# Nanobody design against a Gemmiger DUF3846 protein

Target, a DUF3846 domain-containing protein from Gemmiger (possibly one domain of it): MNQNEEIRVLYVQPGKYPEEIKIPNTLETFQKYVCGSIESVRLDRDAYIICNDEGKLLPLPPNRLYGPTDFFAGPFLICGDGGEDLISLTDSQITKLQNMRKNITHP

Starting nanobody (VHH): EVQLVESGGGLVQPGGSLRLSCAASGGDFDTSLMGWFRQAPGKEREFVAAIITSNGKTAYADSVKGRFTISADNSKNTAYLQMNSLKPEDTAVYYCAKLHRLGPPDWGQGTLVTVSS

This is the structural model for those sequences.
Amino acid sequence: MNQNEEIRVLYVQPGKYPEEIKIPNTLETFQKYVCGSIESVRLDRDAYIICNDEGKLLPLPPNRLYGPTDFFAGPFLICGDGGEDLISLTDSQITKLQNMRKNITHP
Amino acid sequence: EVQLVESGGGLVQPGGSLRLSCAASGGDFDTSLMGWFRQAPGKEREFVAAIITSNGKTAYADSVKGRFTISADNSKNTAYLQMNSLKPEDTAVYYCAKLHRLGPPDWGQGTLVTVSS
């Protein structure tokens, strides 16, 4: 079954350090972690942010600044970009992102 | 290096008011997501309020809407939390945060607010 596949991602909760977790690569799981319907936002060449597409309307708490005037609301995930699919982050990606001291901006 | 220093906590009776301040140094205050979180004994730190300093957009936890107001004065690099109609359940250490970086947020030391008769 498709639930056998797990990917390594970062789980970023408001006010918390990005946590490495392994989760099934399924829509249902992503919706559970972000607390609703998802949208994807490109983080860089190799990664996507999976976040709640209505987080500000619910509302969910502000999590991290996005560009100079916006924010991600609620928990979000960071996943690797496999082209057609989301994939695990590499060890190098996880280390880089957990220690990132800059805000997230539009690519 | 970002430093955040909270002040304004204290003991207040139910129904009273306090104003917390968070003086920031280092970094760029004018393009920040500044927030207040609180932690009661034995509980996890929880979101209270946030402001985007570049445009004044705010967000509040449901438990404080209508009672608390967050604001910022960019000329003083300071964020404020005006707390009105205080209740015993508002008793907590209040922490200022700068939520700009993906890694850990920058945190202040906290200021204790006690709401008791």

Numbering runs sequentially along each chain, without an antibody scheme. The site includes the target's strand residues R64, L65 and F71, a hydrophobic group around F76, I78 and L97, and a loop from M100 to I104. The binder's CDR3 lies against R64, the hydrophobic group and that loop, while CDR1, CDR2 and the framework cover target residues from P61 to F71.

All structures and effects here come from computation, and none has been measured in an experiment. Each mutant is built on the running best, initially the starting nanobody, and compared with it.

## CDR3 at the hydrophobic group and R64

The first mutant is L102->W. The binder's leucine nestles among the target's V12, F76, I78, L97, M100 and I104, and its backbone hydrogen-bonds with R64 and K102. If this change goes ahead, the running best is predicted to be the better binder by far. The mutant cannot be placed reliably on the target, probably because tryptophan is too large for the space leucine fills.

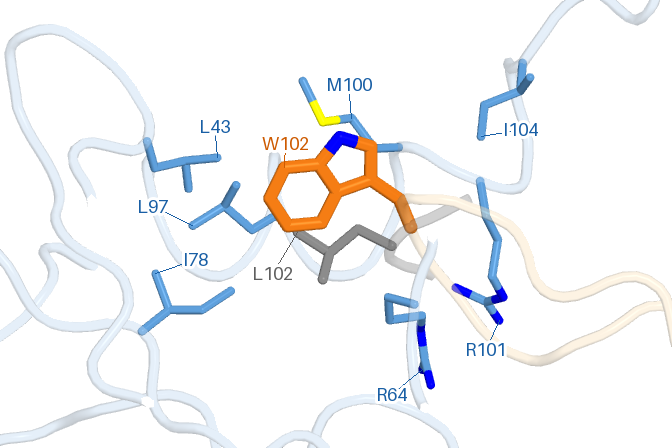
L102->W near the target's I78, L97 and M100, with the old side chain gray, the new one orange and target residues blue. Here and below, any dashes link polar atoms that lie close in one sampled model; the text goes by what most predictions agree on, which may be fewer bonds.

H100->Y replaces a histidine that shares a backbone hydrogen bond with the target's N103. The change makes predicted binding weaker. Tyrosine touches the target's L65 and N103, and the binder's F37 reaches target P14, but the backbone bond to N103 and two contacts with target K102 disappear. The larger ring may push CDR3 away from the target's loop.

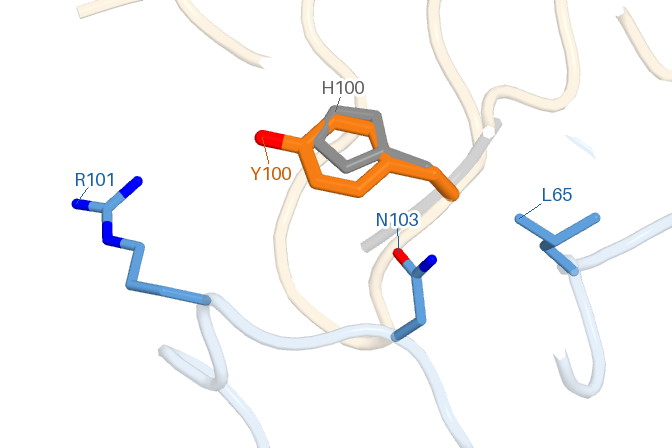
H100->Y beside the target's L65, R101 and N103.

P105->A removes a proline that rests against the target's G15 and R64. The predicted interface is far worse than that of the running best. Alanine only grazes G15, and earlier CDR3 residues lose their hold on the target's K102 and N103. The proline ring likely supplies both contact surface and the stiffness that positions the loop.

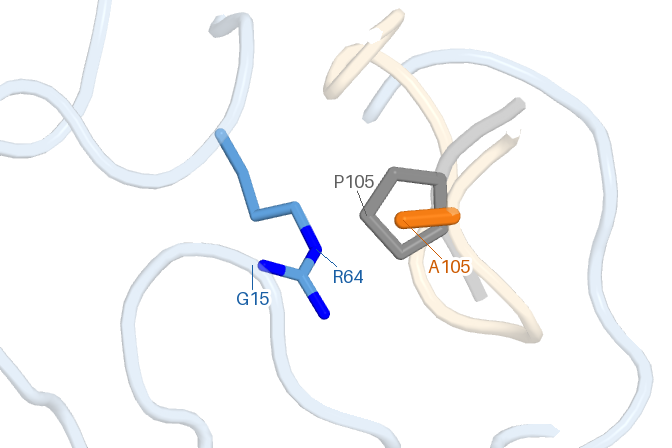
P105->A with the target's G15 and R64.

R101->I alters a binder arginine that lies against the target's R101 and K102, close to the former's positive charge, and bonds to target R64 through its backbone. Compared with the running best, the mutant is computed to be weaker. Isoleucine keeps the contacts with R64 and R101 and removes the like charge. The binder makes some new contacts but loses backbone bonds to the target's L65, K102 and N103. A branched, hydrophobic side chain may fit this polar spot poorly.

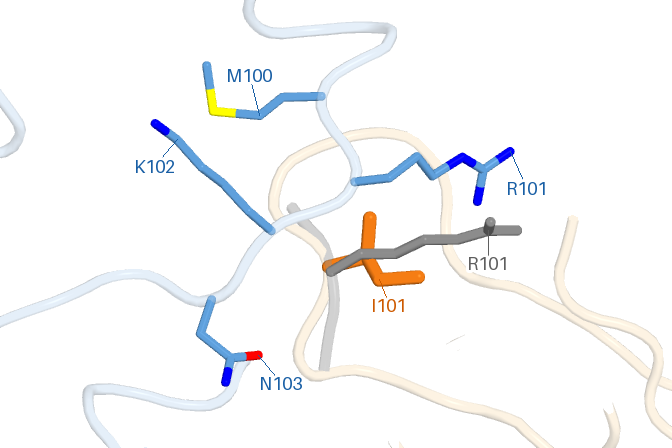
R101->I beside the target's M100 to N103.

L102->Y puts a tyrosine in place of the leucine that sits in the target's hydrophobic group. The variant's predicted engagement with the target fades sharply, and no dependable complex emerges. Together with the tryptophan result, this suggests that the pocket has no room for a large aromatic ring.

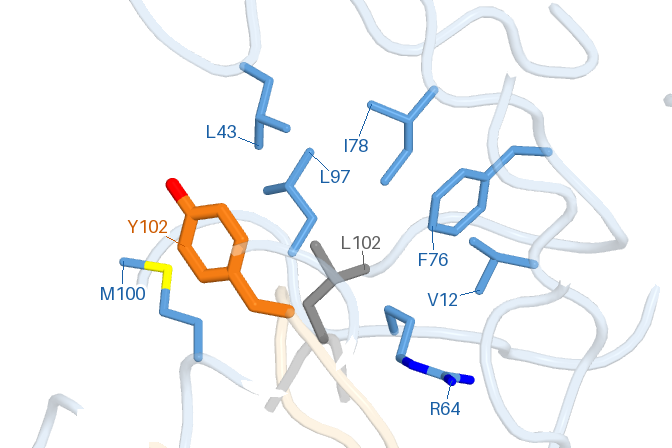
L102->Y among the target's V12, F76, I78, L97 and M100.

H100->R returns to the histidine whose backbone pairs with the target's N103. The variant loses a great deal of predicted affinity. Its position on the target is too uncertain to read contacts from, but a long, positive side chain is plausibly unwelcome near the target's R64, R101 and K102.

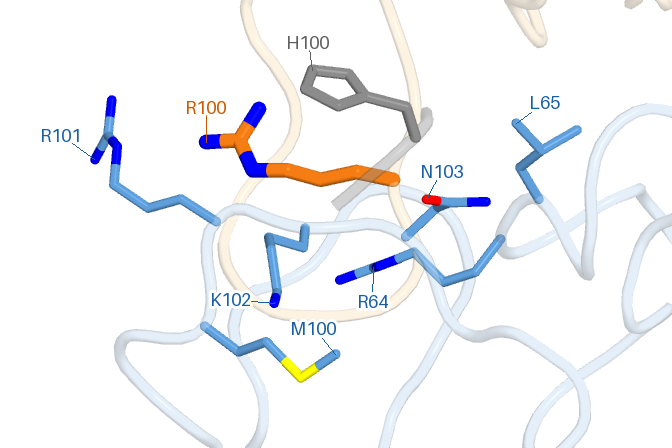
H100->R laid onto the earlier design's pose, with the target's R64, L65 and M100 to N103.

G103->Q adds a side chain to a glycine whose backbone hydrogen-bonds with the target's R64 and M100. With this change, the running best is expected to remain much the better binder. The modelling finds no convincing arrangement for the complex. Glutamine may disturb the local backbone shape, though there are no contacts to confirm this.

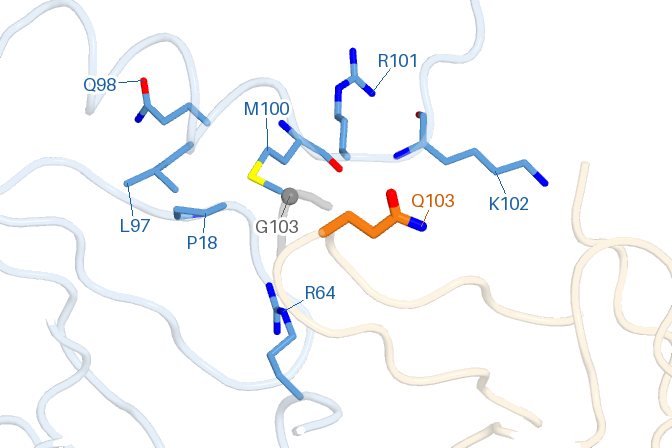
G103->Q near the target's R64, L97, Q98 and M100.

## The CDR1 edge near L65

S32->N changes a serine that only brushes the target's L65. It makes predicted binding about the same. Asparagine is just as peripheral, while the binder's I52 gains a contact with L65 and its H100 loses the backbone bond to target N103. This position seems to contribute little, and the starting nanobody remains the running best.

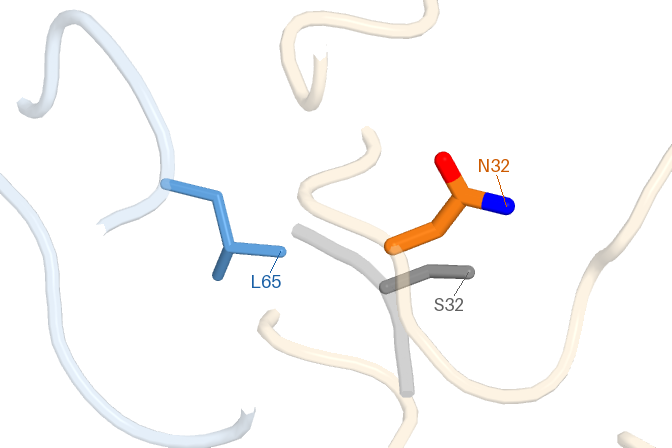
S32->N next to the target's L65.

## CDR3 between L65 and the target's basic loop

R101->S shortens the binder arginine that lies against the target's R101 and K102. The predicted interface is better than that of the running best, so S101 is carried forward. Serine keeps the backbone bond to target R64 and still touches target R101. The binder's T31, I52 and N55 gain contacts with the target's P68, L65 and T69, although backbone bonds to K102 and N103 are lost. Relief of charge repulsion probably helps, but isoleucine also removes the charge, so serine's small size or polarity likely matters too.

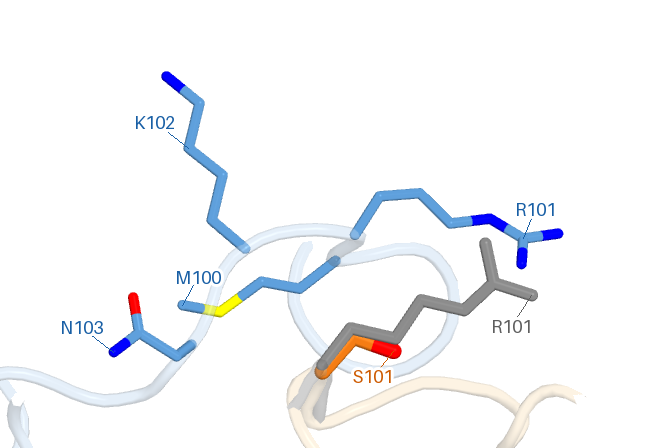
R101->S beside the target's M100 to N103.

G103->D replaces the glycine that bonds to the target's R64 and M100. Against the running best, the mutant is predicted to be far weaker. Aspartate keeps the R64 bond and touches target R101 without forming a salt bridge. The backbone bond to M100 is gone, and contacts shift as far away as CDR1 and CDR2. Losing that bond may unsettle the neighbouring binder residue L102.

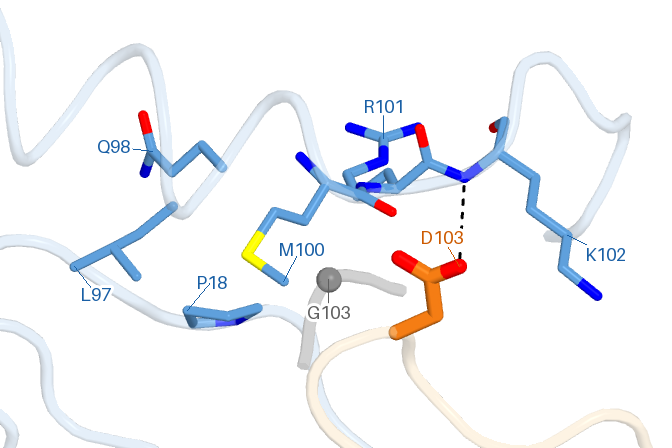
G103->D near the target's L97, Q98, M100 and R101.

L99->I changes a leucine whose backbone pairs with that of the target's L65. The variant's engagement with the target is expected to weaken. Isoleucine leans on target R64, the L65 bond passes to the binder's H100, and its S101 loses the bond to R64. A new salt bridge from binder K57 to target D70 does not compensate. Branching so close to the backbone may shift the alignment of CDR3.

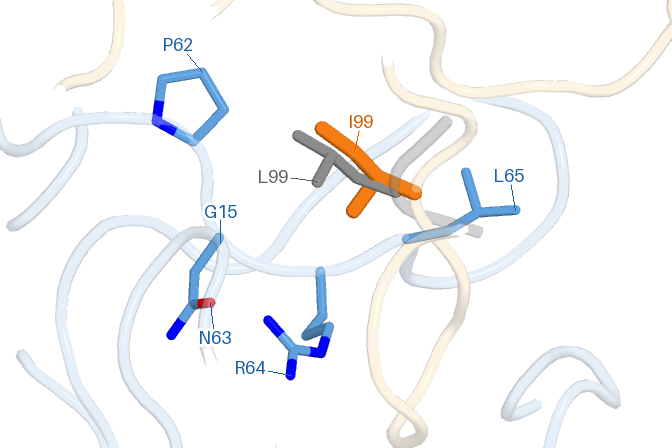
L99->I with the target's G15 and P62 to L65.

P104->E replaces a proline that, in the running best, touches the target's Y17 and R101. The variant gains predicted affinity, and E104 joins S101 in the running best. The new residue hydrogen-bonds to target R101 through its backbone, while the contacts that binder T31, I52 and N55 gained with S101 lapse. A freer backbone and a negative charge near a basic loop could both help, although no salt bridge appears.

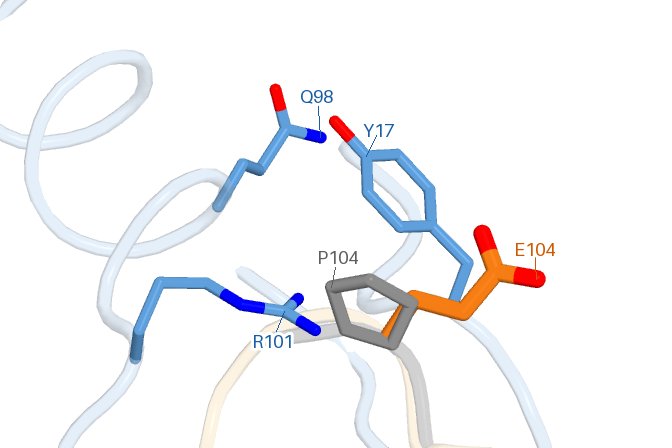
P104->E with the target's Y17, Q98 and R101.

S101->Y enlarges the serine that touches the target's R101 and bonds to R64 through its backbone. If this change is made, the running best is predicted to stay the better binder. Tyrosine retains both interactions and adds contact with target K102, so the contacts do not explain the decline. It does fit a preference for a small side chain here.

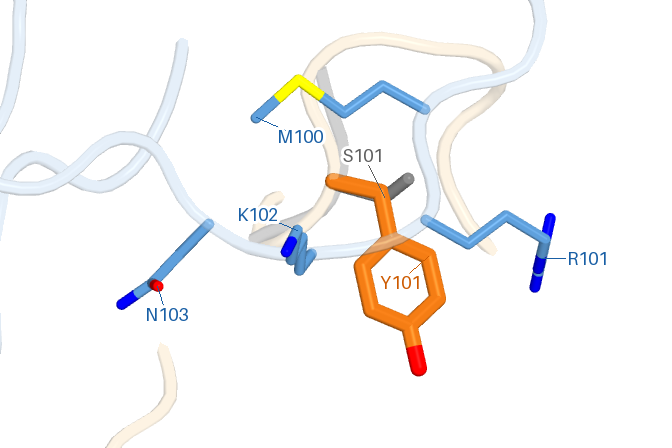
S101->Y beside the target's M100 to N103.

H100->D changes a histidine that now hydrogen-bonds to the backbone of the target's R101. The change makes computed binding stronger, and D100 is carried forward. Aspartate gives up that bond and sits against target L65, while the binder's T31 regains contact with target P68. Given the tyrosine and arginine results, a short, acidic residue seems to suit these positively charged surroundings, even without a direct ion pair.

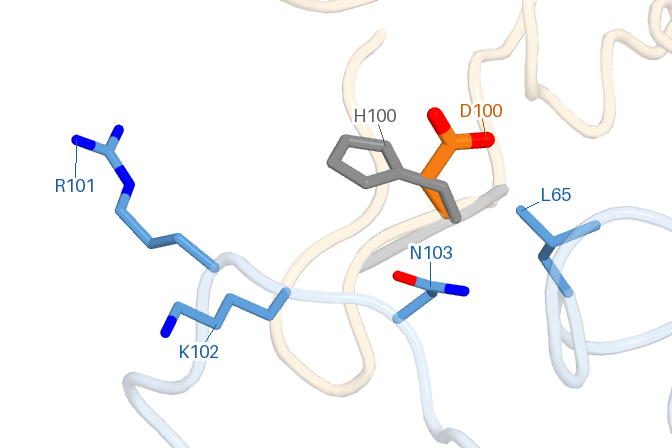
H100->D with the target's L65 and R101 to N103.

G103->R again replaces the glycine bonded to the target's R64 and M100. The predicted interface is about equal to that of the running best, which keeps its glycine. Arginine retains the M100 bond and stretches over the target's Y17, Q98, N99 and R101, but loses the R64 bond and brings like charges together at R101. These effects may cancel. A side chain can therefore fit here, perhaps helped by the acidic D100 and E104, which the glutamine and aspartate mutants lack.

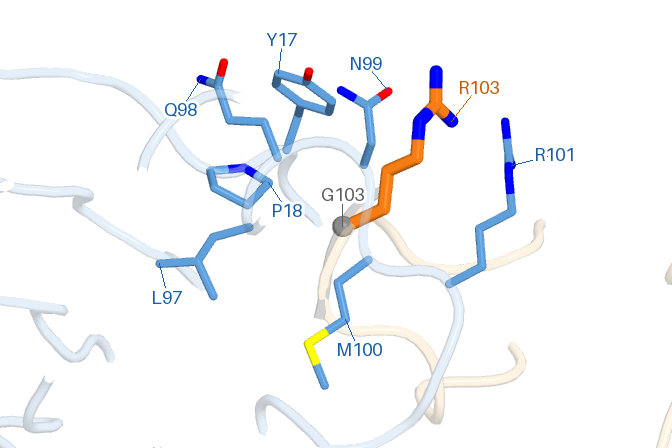
G103->R near the target's Y17, Q98, N99, M100 and R101.

L99->A trims the leucine whose backbone pairs with the target's L65. Relative to the running best, predicted binding is weaker. Alanine keeps that pairing, but the binder's S101 trades its bond to the backbone of target R101 for one to M100, and its L102 loses the bond to target K102. Since isoleucine also does worse, leucine's particular shape may support the loop.

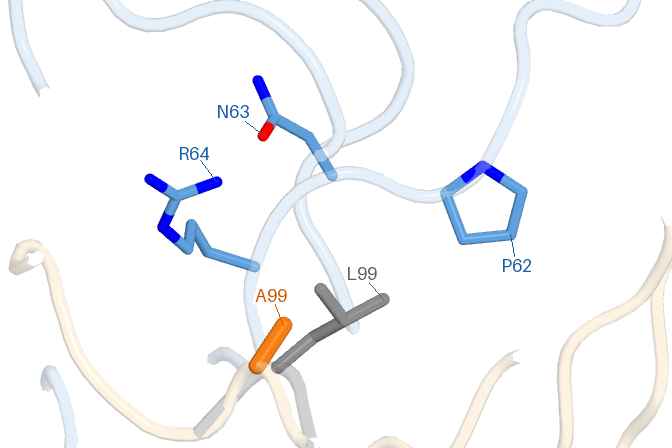
L99->A with the target's P62, N63 and R64.

## The interface as a whole

The best design overall carries H100->D/R101->S/P104->E. It is predicted to bind far better than the starting nanobody, with a confidently modelled interface.

Final sequence: EVQLVESGGGLVQPGGSLRLSCAASGGDFDTSLMGWFRQAPGKEREFVAAIITSNGKTAYADSVKGRFTISADNSKNTAYLQMNSLKPEDTAVYYCAKLDSLGEPDWGQGTLVTVSS

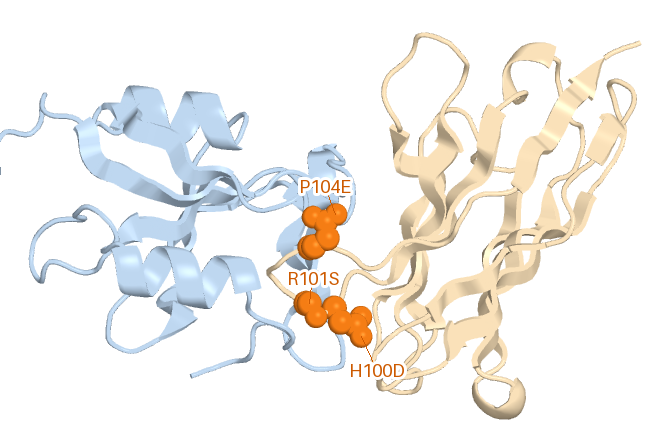
The final complex, with the target pale blue, the binder pale orange and side chains that differ from the start as orange spheres.

The predictions favor a CDR3 that holds leucine at 102 in the target's hydrophobic pocket and keeps backbone hydrogen bonds to target R64, L65 and M100. Leucine at 99 and proline at 105 appear to support this arrangement. Glycine is the safest choice at 103, where arginine is tolerated in the design with both acidic changes. The binder's L33, F47 and CDR2 provide further contact with the target between P61 and F71, but their preferences are untested.

Near the target's basic residues, the predictions favor aspartate at binder position 100, small, polar serine at 101 and glutamate at 104. They disfavor large aromatics at 100 to 102, arginine at 100, arginine or isoleucine at 101, isoleucine or alanine at 99, glutamine or aspartate at 103, and alanine at 105.